User: The target is the HTH-type transcriptional repressor NicR.

Target sequence: MTVRADQAMITSHQGEATESASLAHLVLQLCTSLQLLTVVAHRGGPELPPRQRVTLQLLVASGPARVSDLAQQIGVSNPTMTGILDRLEARGLIVRERDQRDRRVTIVRATASGAALITREAAPFPHLRRALERLAEPERAEVARSLQLLIGAISTELPSRPAVQHE

Starting minibinder: MTEEERRALEEAREFLRAVIANPEADGEEVLRRIDRLVRRLGRLMFQTDDEELREEFAEVIISLWYMQRAVRARMSQ

Co-folded model of the target and the binder:
Amino acid sequence: MTVRADQAMITSHQGEATESASLAHLVLQLCTSLQLLTVVAHRGGPELPPRQRVTLQLLVASGPARVSDLAQQIGVSNPTMTGILDRLEARGLIVRERDQRDRRVTIVRATASGAALITREAAPFPHLRRALERLAEPERAEVARSLQLLIGAISTELPSRPAVQHE
Amino acid sequence: MTEEERRALEEAREFLRAVIANPEADGEEVLRRIDRLVRRLGRLMFQTDDEELREEFAEVIISLWYMQRAVRARMSQ
């Protein structure tokens, strides 16, 4: 038998190039898988028009809030915000309640239906989260470390040149 | 699309790329900048009659909020 590791020692540089190509292929497969999860998640398209969707997203993320706080964060007037909240309330996605500490103040909160809608709109993150939860804790830690290295490497390419250069 | 709308979208997208490229950026400064960008983009989204442009604004705003959550998580140590 003459097949030995002699070539591996002489051509370790070739092994590195092959390993890099295999890694790039895995990254492409990951991108494709994420794109497929996104397609599954948006099968019916976004359920809400953009203005309503952004407003509900903020409310779900921030928790119960005053109309003025929502308006300020999005950069619109209180009457404009009230109009959007009326539409969301008509859909059963939010409710308005008096602040128990100050009954003159109205607090807006998302309903369970509103929160569920935003979870669907945030797909593929629920599908991705479920997939990640199937990994054991040590495996998740290993994936996290590897992704941090990859993000770092990619970041060195971003500030001065895009991934695709045009002239 | 107006020049103001174009610049607002480009500024926000460049900002997102810059934060990704510099993960050690000052988190408090990043959060303040996100707040300002969201307010500007929100105003423009509510003003425009162009449906496709409203979707584009919504996507960028939501991306900024994903970045905000990531930055806050890092800062909470």

Advisor: All structures and outcomes here are computed predictions, with no binding measurements behind them.

User: What do the binder replacements Ile20Glu and Glu55Tyr do in the first trial?

Advisor: The predicted effect is strongly negative, leaving no reliable binding pose. Ile20, in helix 1, has no stable target contact, but Glu55, in helix 3, rests against target Pro50 and forms a salt bridge with target Arg53. Losing that charge pair may contribute.

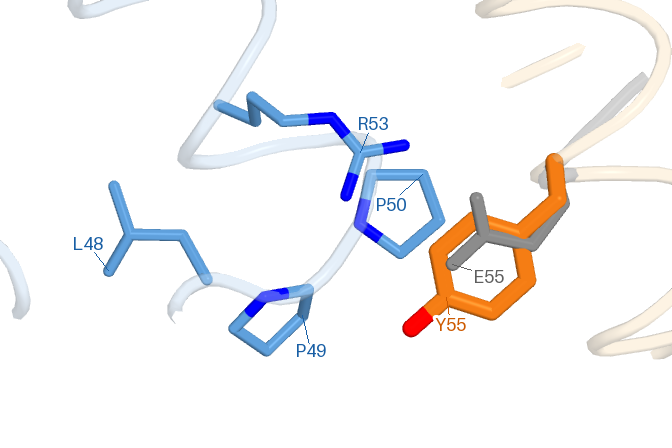
Glu55Tyr is overlaid on the earlier pose, with the old side chain gray, the new orange, and target Leu48, Pro49, Pro50 and Arg53 blue. In every panel, a dashed line is a polar contact in that particular model; the description keeps to bonds found in a majority of the models.

User: Back on the starting design, what about Ala21Leu with Phe46Tyr?

Advisor: This is expected to hurt badly, and the binder's placement becomes uncertain. Ala21, in helix 1, lacks a lasting contact. Phe46, in helix 2, nestles among target Arg51, Ile74, Val76, Thr80 and Ile84, a largely nonpolar patch that may not accommodate tyrosine's hydroxyl.

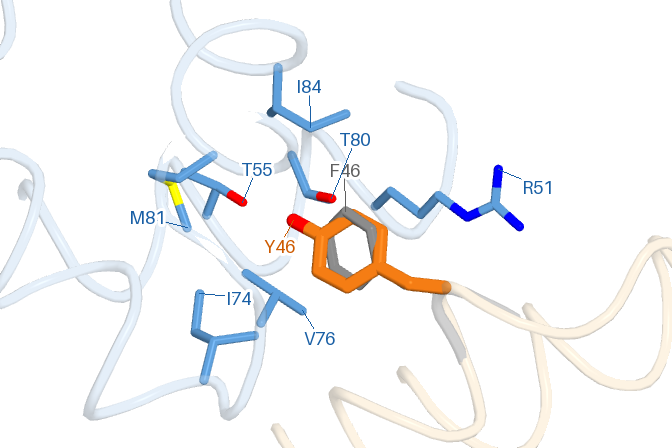
Phe46Tyr is overlaid near target Arg51, Ile74, Val76, Thr80 and Ile84.

User: And Ile20Val with Phe46Leu?

Advisor: That pair is predicted to be very harmful, with no trustworthy pose. Leucine remains hydrophobic but probably cannot fill the space of phenylalanine's flat ring, though Ile20Val could share the blame.

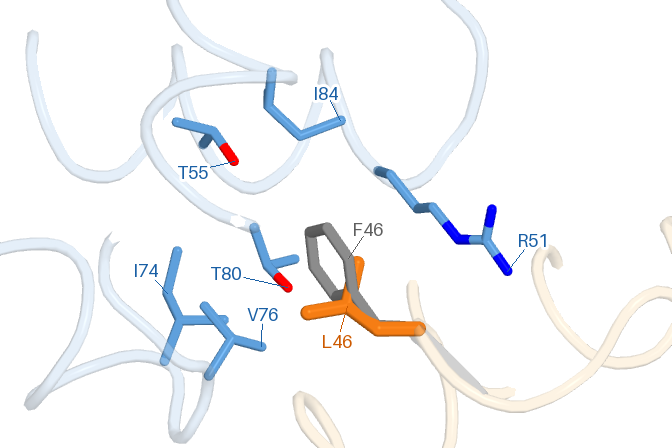
Phe46Leu is superimposed beside target Ile74, Val76, Thr80 and Ile84.

User: How do Ile61Val and Ile62Phe fare?

Advisor: Their predicted effect is negative. In helix 3, residue 61 only grazes target Val54 before and after. Ile62 brushes target Arg53, whereas Phe62 lies against target Arg53, Val54 and Gln57. The added contact does not explain the decline.

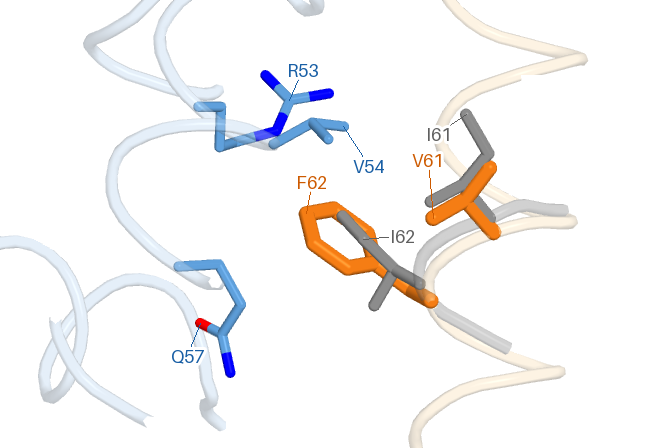
Ile61Val and Ile62Phe appear with target Arg53, Val54 and Gln57.

User: What happens with Arg39Ile and Phe46Thr?

Advisor: They are expected to hurt greatly, and no dependable pose emerges. Arg39, in helix 2, originally lies along target Gln72, Gln73 and Gly75. Isoleucine may suit that polar edge poorly, while small threonine would probably leave Phe46's site underfilled.

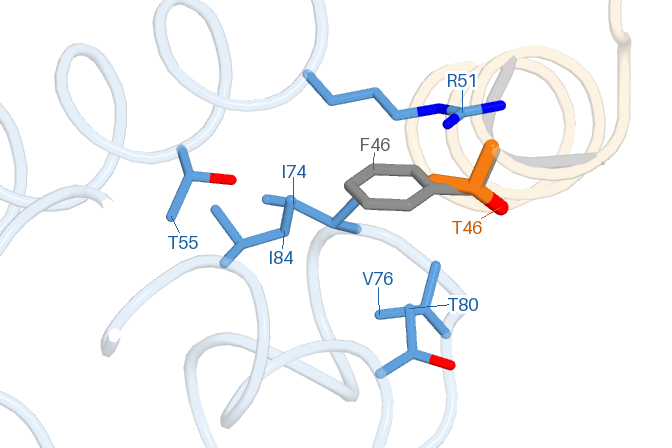
Phe46Thr is overlaid among target Arg51, Ile74, Val76 and Ile84.

User: What about Ala21Ile with Ile61Val?

Advisor: This trial is predicted to be harmful. Residue 21 still lacks a stable contact and residue 61 still skims target Val54, so the contacts offer no explanation. Both trials containing Ile61Val fare worse, but neither isolates it.

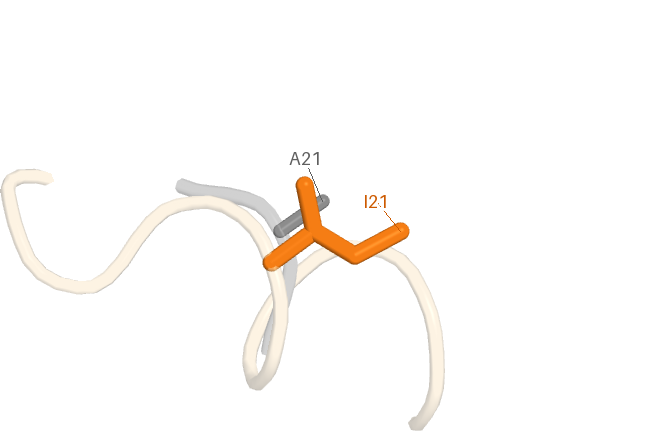
Ala21Ile is shown with no target residue close enough to draw.

User: And Arg39Ile paired with Phe46Tyr?

Advisor: A large negative effect is predicted, without a credible pose. The pair removes arginine's reach toward target Gln72 and Gln73 and may crowd the site around binder residue 46.

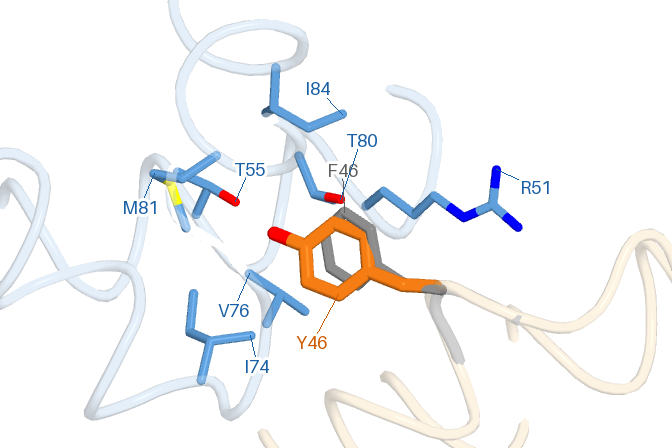
Phe46Tyr is superimposed near target Val76, Thr80, Met81 and Ile84.

User: What if Val38Thr accompanies Phe46Tyr?

Advisor: This too is expected to hurt severely, leaving the pose unresolved. Val38, in helix 2, only lightly touches target Gln73 and Ile74. Tyrosine has now fared badly with three different partners, which suggests its hydroxyl is the problem.

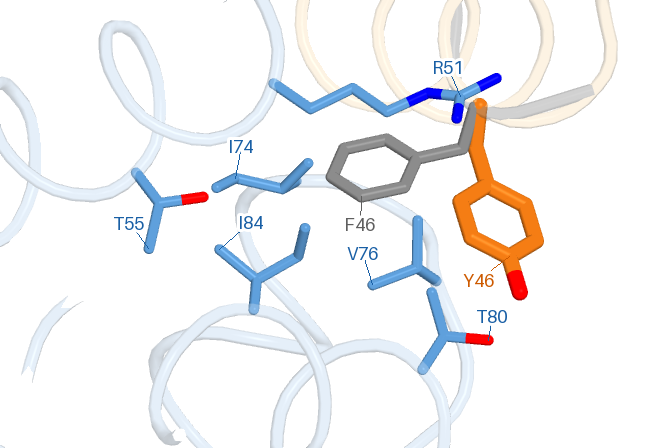
Phe46Tyr is overlaid beside target Thr55, Ile74, Val76 and Thr80.

User: How about Arg43Trp and Thr48Ala?

Advisor: The predicted effect is negative. Either side chain at 43, in helix 2, only brushes target Ile74 and Gly75. Loop residue 48 keeps its hydrogen bond to target Arg51, which uses the binder's backbone. Binder Glu51 and Ile62 even gain contacts with target Pro50 and Gln57, respectively, so the cause is unclear.

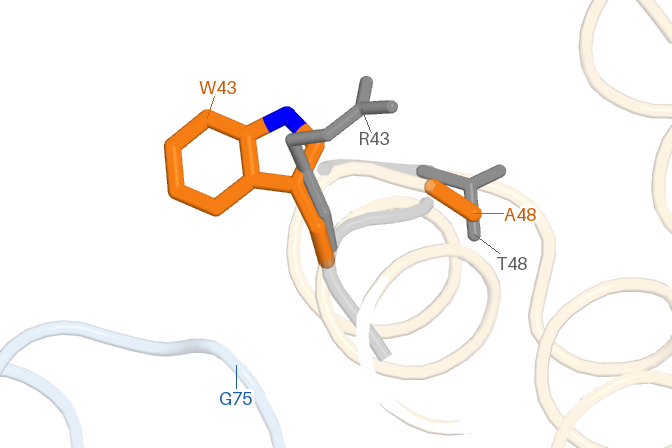
Arg43Trp and Thr48Ala are shown with target Gly75.

User: What do Ile20Asn and Ala21Leu do?

Advisor: They are predicted to be harmless, with about no change, so the starting design remains the running best. Asn20 just reaches target Thr32, and Leu21 makes no lasting contact. This tolerance hints that the earlier helix 1 replacements mattered less than their partners.

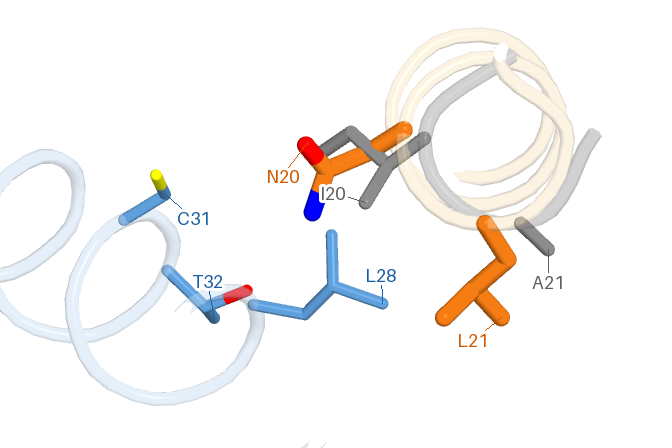
Ile20Asn and Ala21Leu appear with target Leu28, Cys31 and Thr32.

User: And Met45Trp with Glu55Tyr?

Advisor: These are expected to hurt substantially, and the binder cannot be placed reliably. Met45, in helix 2, fits against target Pro50, Arg51 and Val54. Rigid tryptophan may be too bulky there, and Tyr55 cannot form the salt bridge with target Arg53.

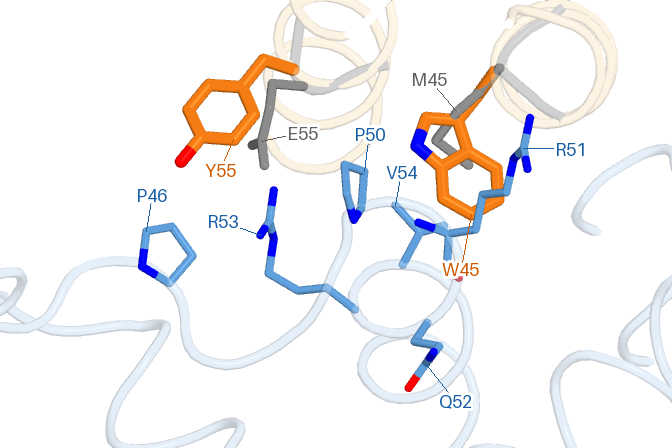
Met45Trp and Glu55Tyr are overlaid near target Pro50, Arg51, Arg53 and Val54.

User: What about Ile20Gly with Tyr66Asn?

Advisor: The predicted effect is positive, and this becomes the running best. Tyr66, in helix 3, grazes target Ala122, while neither Asn66 nor Gly20 holds a steady contact. The pose shifts, so smaller side chains may let the binder settle differently, but neither replacement can be credited alone.

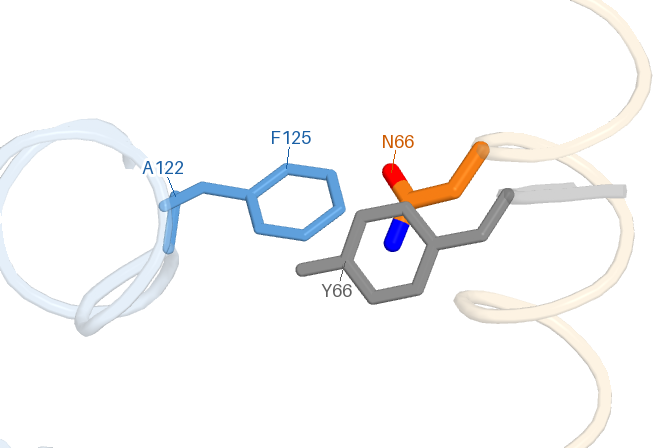
Tyr66Asn is shown with target Ala122 and Phe125.

User: With those carried forward, how do Met45Phe and Glu55Asp fare?

Advisor: They are predicted to be very harmful, yielding no convincing pose. Phenylalanine lacks methionine's flexibility for fitting around target Pro50 and Val54. Aspartate keeps the charge but may be too short to reach target Arg53.

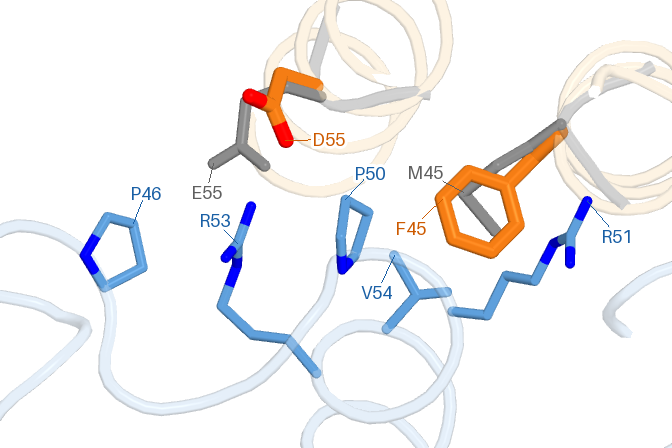
Met45Phe and Glu55Asp are superimposed beside target Pro50, Arg51, Arg53 and Val54.

User: And Ala21Glu with Arg39Phe?

Advisor: The predicted effect is sharply negative, and the pose is uncertain. In the running best, Arg39 lies against target Gln73 and Gly75. An aromatic ring may suit that polar edge poorly, although the new charge at binder position 21 could also matter.

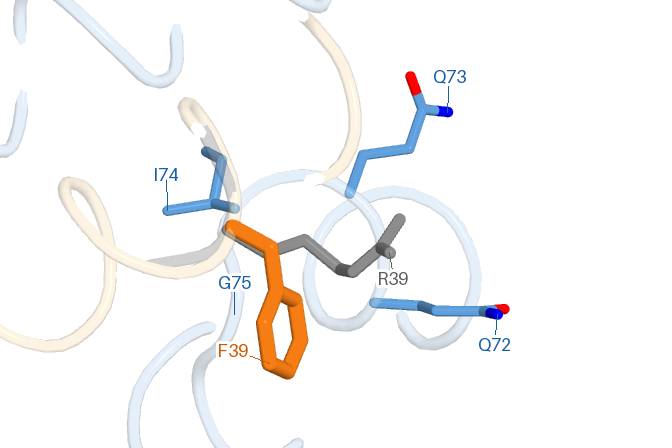
Arg39Phe is overlaid near target Gln72, Gln73, Ile74 and Gly75.

User: What do Ile61Leu and Trp65Leu do?

Advisor: Together they are expected to help, giving a new running best. Leu61 sits against target Val54, as Ile61 does in the shifted pose. Leu65, also in helix 3, keeps tryptophan's contacts with target Gln57 and Leu58 but gives up Val54. Binder Arg43 gains a backbone-to-backbone hydrogen bond with target Ile74, and binder Asn66 gains a hydrogen bond to target Gln57, while binder Arg39 leaves target Gly75. The leucines may allow closer seating.

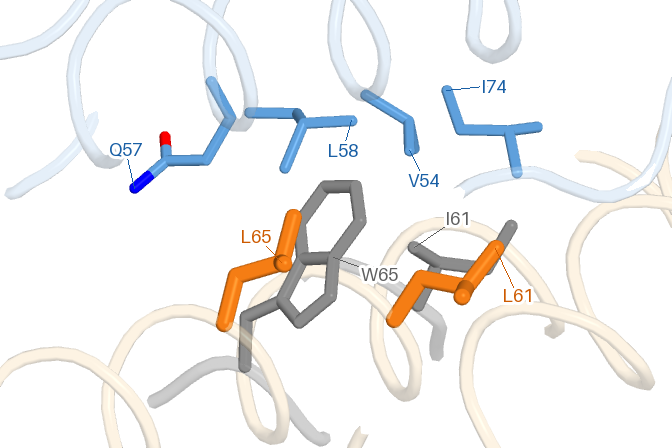
Ile61Leu and Trp65Leu appear with target Val54, Gln57, Leu58 and Ile74.

User: Which design is best overall?

Advisor: The one carrying Ile20Gly, Ile61Leu, Trp65Leu and Tyr66Asn, which is predicted to improve on the start and has a confidently modelled interface.

Final sequence: MTEEERRALEEAREFLRAVGANPEADGEEVLRRIDRLVRRLGRLMFQTDDEELREEFAEVLISLLNMQRAVRARMSQ

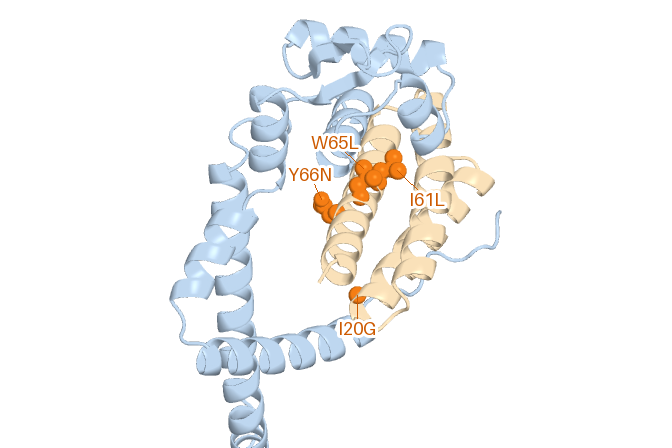
The final complex shows the target in pale blue and the binder in pale orange, with changed side chains as orange spheres.

User: What does this target want from a binder?

Advisor: The predictions favor an interface built on binder helices 2 and 3. Phe46 supplies a nonpolar ring for the patch around target Ile74, Val76 and Ile84, and flexible Met45 covers target Pro50 and Val54. The backbones of binder residues 45, 46 and 48 hydrogen-bond to target Arg51, while Glu55 offers a long acidic side chain to target Arg53. Leucines at 61 and 65, with polar Asn66, suit the target's Val54, Gln57 and Leu58 surface.

The predictions argue against tyrosine, leucine or threonine at binder position 46, aromatics at 45, tyrosine or aspartate at 55, hydrophobic residues at 39, and valine at 61. Because every trial pairs two replacements, each single-position preference remains an inference.